Our target is the zinc finger CHC2-type domain-containing protein from Polynucleobacter asymbioticus.

Here is its sequence: MMIEDKLPSVEAYFQSQRVKLFGDGVWRSAYCHFHYDKKLERMMRINMKKGQFFCFQCGVEGKDFIQYHEKRYGLSFVKAVKRLGAWKADK

And here is the minibinder we start from: NILKKIIKKYKKFLKRVRKKRNASLKAKGLPPIPPGAEVDPDKLSPEQRKEYMKEMNEDDKLLDEYFDKKYGPKKKSN

Modelled complex:
Amino acid sequence: MMIEDKLPSVEAYFQSQRVKLFGDGVWRSAYCHFHYDKKLERMMRINMKKGQFFCFQCGVEGKDFIQYHEKRYGLSFVKAVKRLGAWKADK
Amino acid sequence: NILKKIIKKYKKFLKRVRKKRNASLKAKGLPPIPPGAEVDPDKLSPEQRKEYMKEMNEDDKLLDEYFDKKYGPKKKSN
Repeated sequence: MMIEDKLPSVEAYFQSQRVKLFGDGVWRSAYCHFHYDKKLERMMRINMKKGQFFCFQCGVEGKDFIQYHEKRYGLSFVKAVKRLGAWKADK
Repeated sequence: NILKKIIKKYKKFLKRVRKKRNASLKAKGLPPIPPGAEVDPDKLSPEQRKEYMKEMNEDDKLLDEYFDKKYGPKKKSN
């Protein structure tokens, strides 16, 4: 099961993924890692309180950084939570 | 859906900013922003930076509405 207290903060998560965040508001811009873009524009918005994300180019979106992790690495929810160190074994 | 509208709105805004920036560069005898290069918000004029920030605030409000509607809690208790 998932243990929320073991999850990183939104900011710590995206820093661990080497996602450069631009701006100083609740929503910040970032480069999108889900598509190739010749212009390399800051097409992603990330909510620093909730971990929501959205790309203006490819339309990828999610409600939190767990979904970001799932989509970026092709993981199931359980695998993503395990890799974030927030899964308790059910033994 | 609302995300497609936000995408279209933002892309239209970026095209307008790039066109105005290139016109200004041409008036100064300078080359335009290369086709593959980013329109850097940090290099915009003060007026264009205000327009950029206004666009971001509008889009952020629309995103908040989208995420609240799609993923927000619905309380029907009592």

Every structure and outcome that follows is computed, not measured.

The first mutant carries P41K and Y66N, and introducing them sharply lowers predicted affinity. In the starting binder, Tyr66 on helix 2 rests against the target's Glu61 and hydrogen-bonds to it, while the loop residue Pro41 only grazes target Arg42. Asparagine may be too short to stand in for tyrosine, but the mutant cannot be placed reliably, and either swap could be responsible. The starting design remains our best so far, the incumbent.

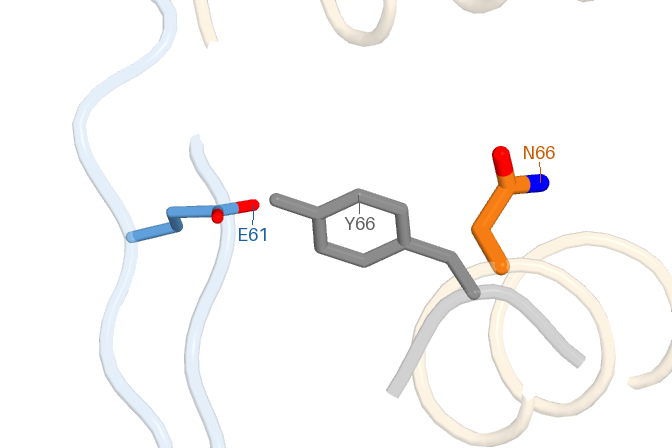
Y66N beside target Glu61, with the old side chain in gray, the new one in orange and the target's residues in blue. Dashes in these pictures mark polar contacts in a single prediction; only those that persist from model to model count as bonds in the text.

With P35W and G36Y, predicted affinity falls relative to the incumbent. Loop position 35 makes no lasting contact either way. Gly36 only brushes target Lys39, whereas Tyr36 hydrogen-bonds to target Arg45 and, through its backbone, to target Arg42. But the binder shifts: its Leu25 and Leu30 take over contacts that helix 1 had made with the target's Phe54 and Phe56. The new bonds apparently do not pay for that rearrangement.

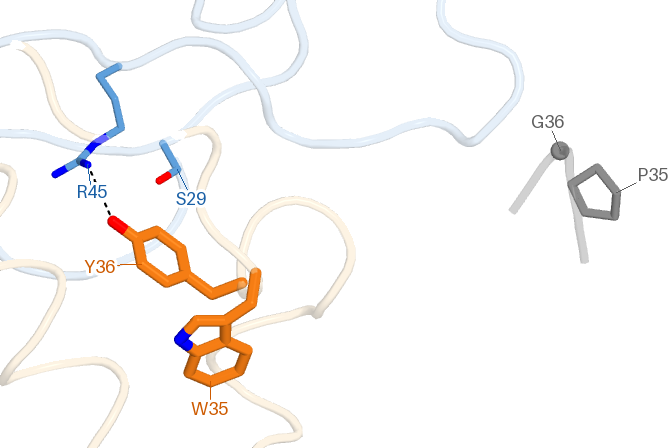
G36Y and P35W near target Ser29 and Arg45, with the old binder laid onto the new pose.

Following I7V and F67M, the modelled complex is less stable. On helix 1, the smaller Val7 still reaches the target's Phe54 and Phe56. On helix 2, Met67 keeps the ring's contacts with target Trp27 and Gln52 but gives up Glu61 and Gly62. A salt bridge from binder Arg18 to target Glu41 also goes. Thinner packing at either swapped position could explain the loss.

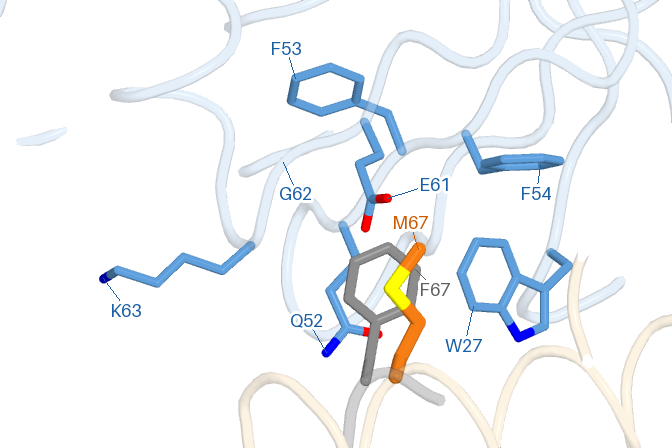
F67M among target residues including Trp27, Gln52, Glu61 and Gly62.

Introducing L3I and K11E, both on helix 1, lowers predicted affinity. Ile3 sits on target Phe54 just as leucine does. Lys11, though, lies against target Gln57, and glutamate there finds no steady partner. Farther off, binder Asp68 loses its salt bridge to target Lys50. The contacts make position 11 the likelier culprit, without proving it.

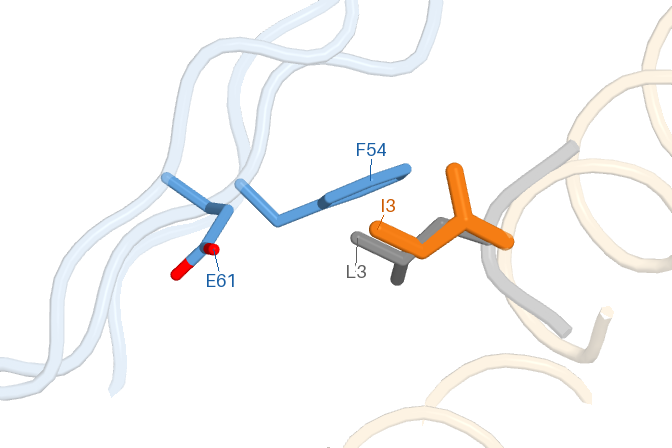
L3I next to target Phe54 and Glu61.

Now pair L3I with M56Q, and predicted affinity rises above the incumbent's. Ile3 again keeps the contact with target Phe54. On helix 2, Met56 simply leans on target Arg45, while Gln56 hydrogen-bonds to it, an amide being a natural acceptor for arginine. Since L3I appears in both this mutant and the previous one, its companions account for the difference between them, though its own effect stays unknown. Both swaps carry forward.

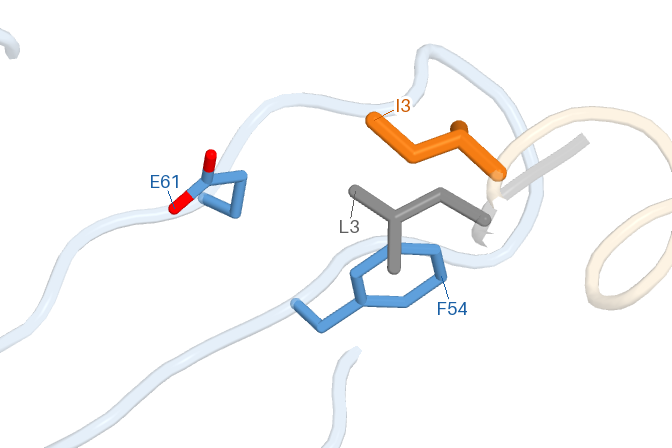
L3I, here in the mutant with M56Q, beside target Phe54 and Glu61.

Following P41K and L63I, the complex is predicted to be less stable. In the loop, Lys41 loses proline's faint touch on target Arg42. On helix 2, Ile63 retains leucine's contacts with the target's Trp27, Arg45 and Phe54, and even adds Phe56. So the contacts do not explain this one, although isoleucine is generally less comfortable in a helix, and removing proline can loosen a loop.

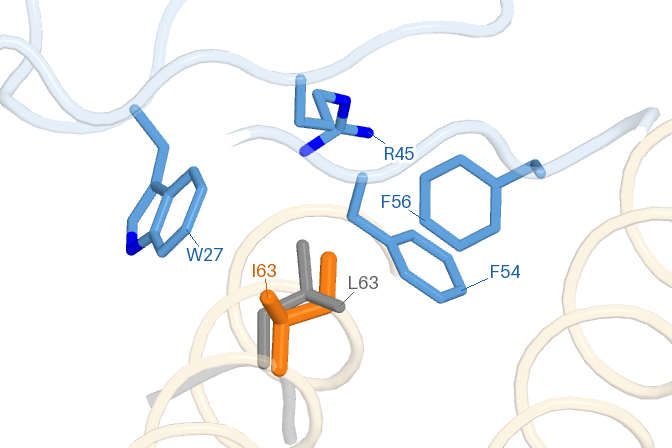
L63I with target Trp27, Arg45, Phe54 and Phe56.

Introducing I7F and E38W cuts predicted affinity steeply. The binder's loop residue Glu38 hydrogen-bonds to target Tyr31 and holds target Arg42 by both a salt bridge and a bond to its backbone. Tryptophan merely lies against that arginine. Meanwhile, binder Phe7 keeps target Phe56 but trades Phe54 for Met43 and Gln57. Losing the polar network looks costly, though the larger ring at position 7 may contribute.

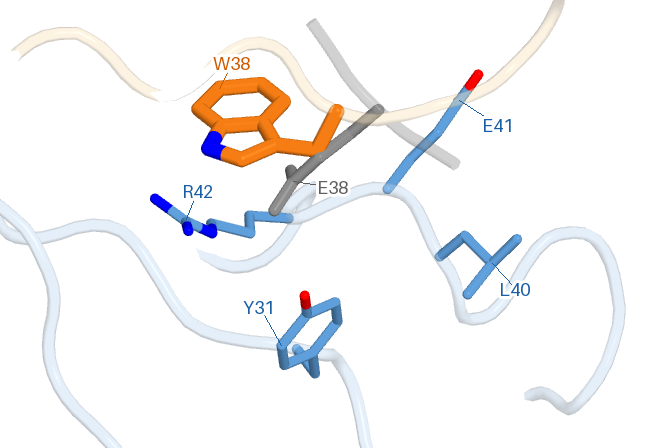
E38W with target Tyr31, Leu40, Glu41 and Arg42.

With I6V and L63E, predicted affinity drops far below the incumbent's. Binder Ile6 covers the target's Phe54 and Phe56, and binder Leu63 nestles among target Trp27, Arg45 and Phe54. No dependable arrangement emerges for the mutant, so we can only infer: valine offers less surface, and burying a carboxylate between aromatic rings is probably expensive, even with arginine nearby.

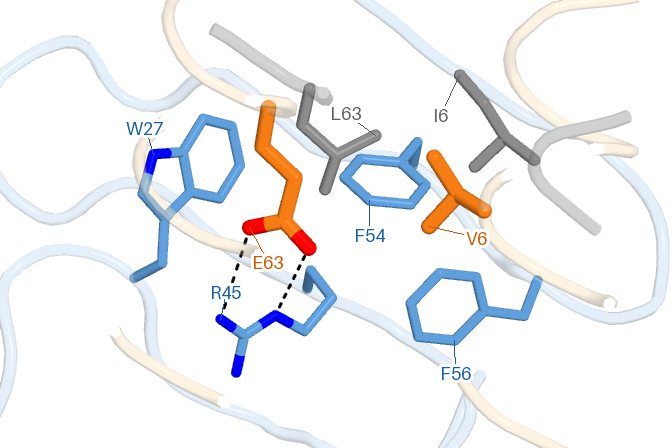
L63E and I6V with target Trp27, Arg45, Phe54 and Phe56.

Following D60S and Y71I, both on helix 2, the modelled complex is much less stable. Ser60 still touches target Trp27 but cannot make aspartate's salt bridge with target Arg45. Tyr71 hydrogen-bonds to target Glu61 and lies along target Lys63; isoleucine, with no hydroxyl, only skims that lysine and target Gln52. Each swap removes a polar link, and we cannot divide the blame.

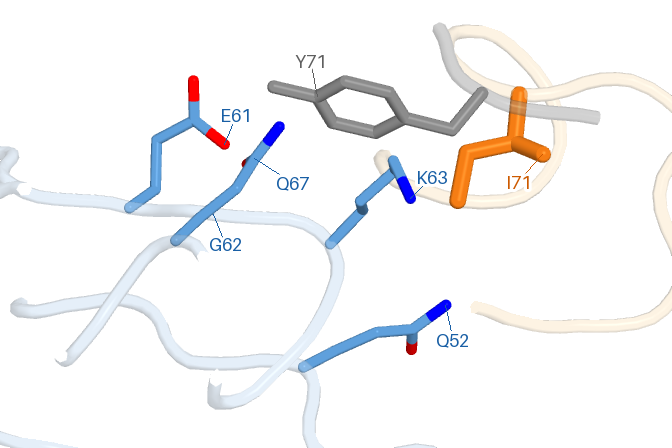
Y71I near target Gln52, Glu61 and Lys63.

Introducing D59L and Y66H, again on helix 2, weakens predicted binding. Asp59 rests on target Phe56, yet the greasier leucine makes no steady contact. His66 preserves tyrosine's packing and hydrogen bond with target Glu61. Over on helix 1, Ile6, Lys11 and Leu14 let go of the target's Phe54, Gln57 and Met43, respectively, so the cost may lie in how that helix settles.

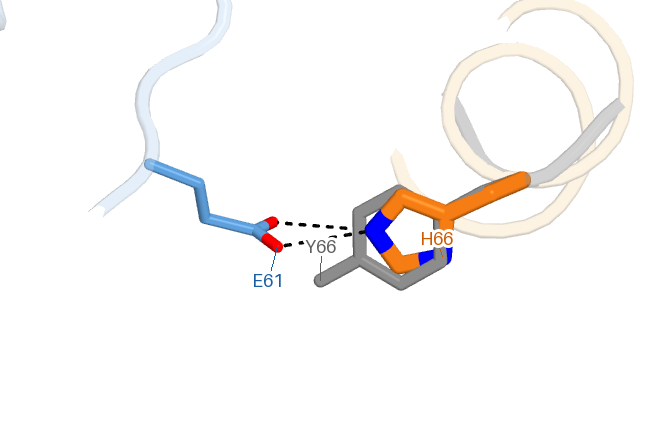
Y66H beside target Glu61.

With Q56D and Y71Q, predicted affinity falls a long way. You might expect aspartate to pair with target Arg45, but binder Asp56 loses glutamine's hydrogen bond and finds no replacement, perhaps for lack of reach. Binder Gln71 gives up the target's Glu61 and Lys63 and scarcely meets Gln52. Both mutants lacking Tyr71 fare badly, which suggests its ring and hydroxyl matter, although neither isolates it.

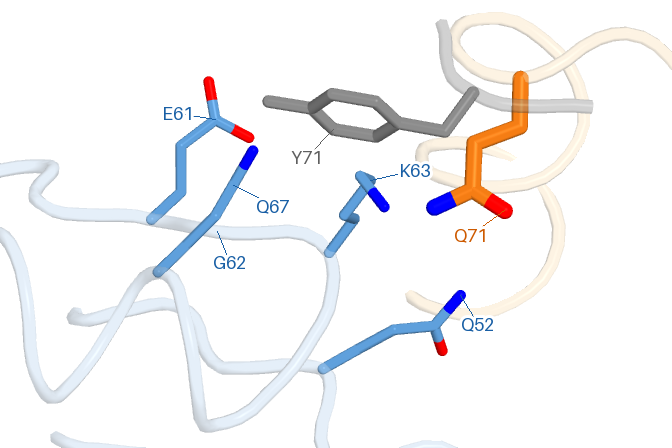
Y71Q near target Gln52, Glu61 and Lys63.

Following I3K and I6L, the predicted complex is more stable. Ile3 touches only target Phe54; Lys3 keeps that contact, extends to target Gly59 and Glu61, and hydrogen-bonds to the Gly59 backbone. Lysine plausibly suits this spot because its hydrocarbon stem can cover a ring while its tip reaches a carbonyl. Binder Leu6 holds target Phe54 but releases Phe56, and binder Leu63 and Tyr66 pick up target Phe56 and Phe54, respectively. The swaps share the credit, and both enter the new incumbent.

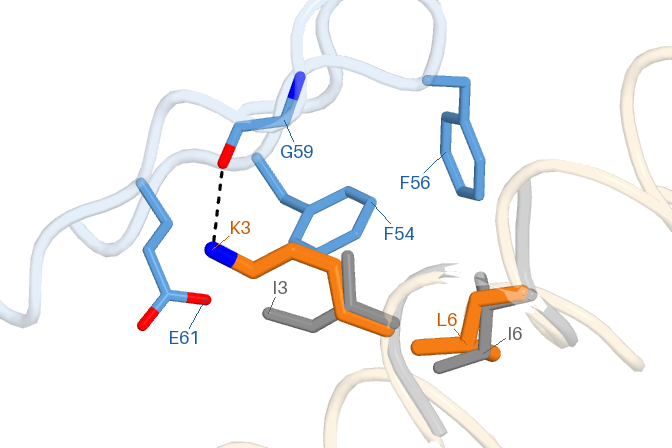
I3K and I6L with target Phe54, Phe56, Gly59 and Glu61.

Introducing Y66G and F67R greatly reduces predicted affinity. In the incumbent, Tyr66 spans the target's Phe54 and Glu61, and its neighbour Phe67 meets target Trp27, Gln52 and Phe54. The mutant has no convincing placement. Glycine removes a side chain and tends to weaken helices, while arginine brings charge to an aromatic patch, so either could do the damage.

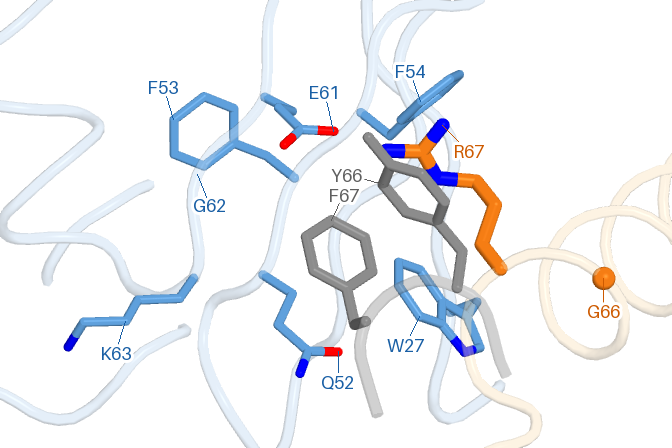
F67R and Y66G laid onto the earlier design's pose, near target Trp27, Gln52, Phe54 and Glu61.

With L63H and D64N, predicted affinity lands well below the incumbent's, a large loss. Binder Leu63 now touches the target's Trp27, Arg45, Phe54 and Phe56, and binder Asp64 leans on and hydrogen-bonds to that same tryptophan. Where the mutant would sit is uncertain. As with glutamate earlier, a polar side chain at position 63 is the natural suspect, though here too it has a companion swap.

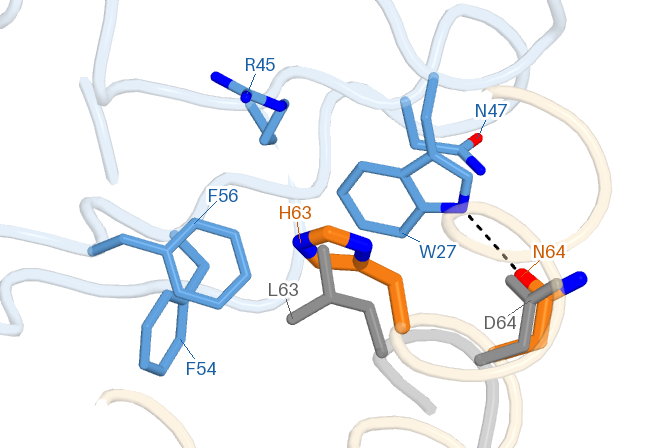
L63H and D64N with target Trp27, Arg45, Asn47, Phe54 and Phe56.

Following A37M and F67L, the modelled complex is about equally stable. In the loop, Ala37 hardly reaches target Lys39, and methionine finds no firm contact. Binder Leu67 keeps target Trp27 and Gln52 while losing Phe54, and binder Asp68 regains its salt bridge with target Lys50. An aromatic ring therefore seems dispensable at position 67 in this setting. The incumbent stays.

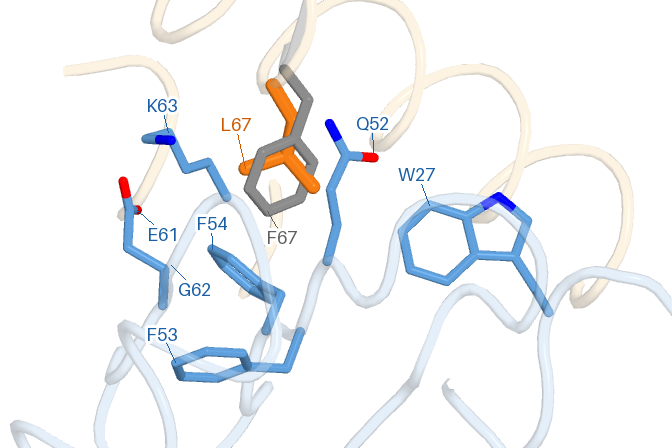
F67L near target Trp27, Gln52 and Phe54.

Introducing D59H and D64S leaves predicted affinity essentially unchanged. By now binder Asp59 only grazes target Phe56, so little is lost when histidine fails to engage. Ser64 gives up aspartate's packing against target Trp27 but keeps the hydrogen bond, suggesting that a small polar group can serve without a charge. Neither swap is kept.

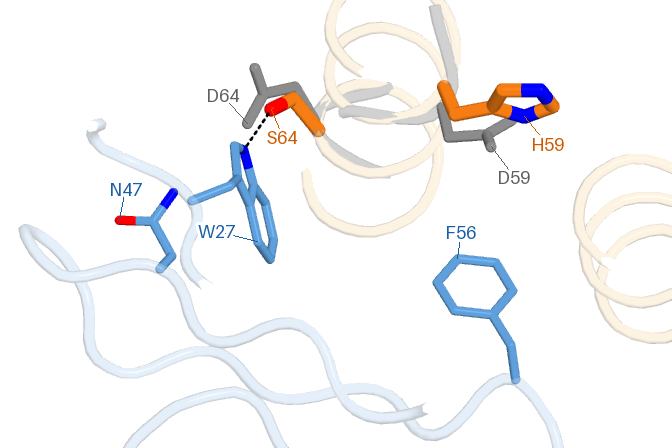
D64S and D59H with target Trp27, Asn47 and Phe56.

With I7L and D60L, predicted affinity holds at roughly the incumbent's level. Binder Leu7 keeps the target's Phe54 and Phe56 and adds Gly59. Leu60 stays on target Trp27 and replaces the salt bridge to target Arg45 with packing, while binder Tyr10 gains a hydrogen bond to that arginine. These gains may offset the lost charge pair. The incumbent is retained.

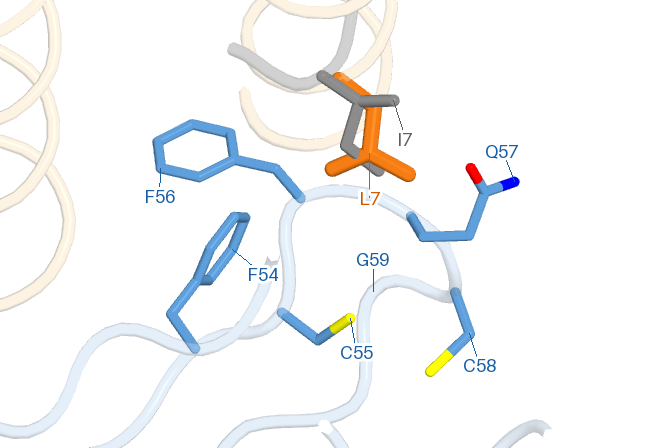
I7L near target Phe54, Phe56, Gln57 and Gly59.

So the best design overall is the one reached with I3K and I6L. It differs from the start by L3K, I6L and M56Q, and is predicted to bind better, with a confidently modelled interface.

Here is its sequence: NIKKKLIKKYKKFLKRVRKKRNASLKAKGLPPIPPGAEVDPDKLSPEQRKEYMKEQNEDDKLLDEYFDKKYGPKKKSN

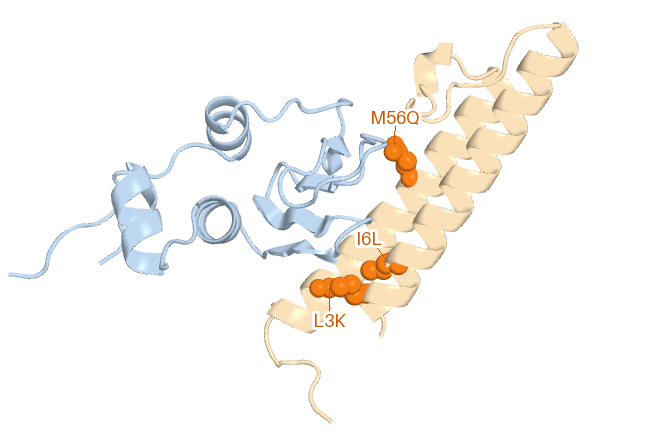
The whole final complex, with the target pale blue, the binder pale orange and the side chains changed by L3K, I6L and M56Q as orange spheres.

What, then, does this target want? The predictions favor nonpolar cover for its Trp27, Phe54 and Phe56, supplied by binder positions 6, 7, 63 and 67, with binder Tyr10 and Leu14 extending over target Met43. Leucine is the best-supported choice at 63, and it appears tolerated at 7 and 67. At position 3 they favor, alongside Leu6, a lysine that packs and also reaches the target's backbone.

Around that core, they favor polar partners with enough reach: binder Glu38 for target Tyr31 and Arg42, binder Lys11 along target Gln57, and binder Tyr66, Lys70 and Tyr71 for target Glu61. Binder Gln56 arrives with a hydrogen bond to target Arg45, though that bond is not among the final design's main contacts. Position 60 can meet the same arginine with aspartate or, together with Leu7, with leucine, and position 64 can bond to target Trp27 through aspartate or serine.

Since the swaps come in pairs, what to avoid remains an inference: polar or charged groups at 63, bulky loop residues that shift the binder or displace Glu38's bonds, and replacements at 66 or 71 that let go of target Glu61.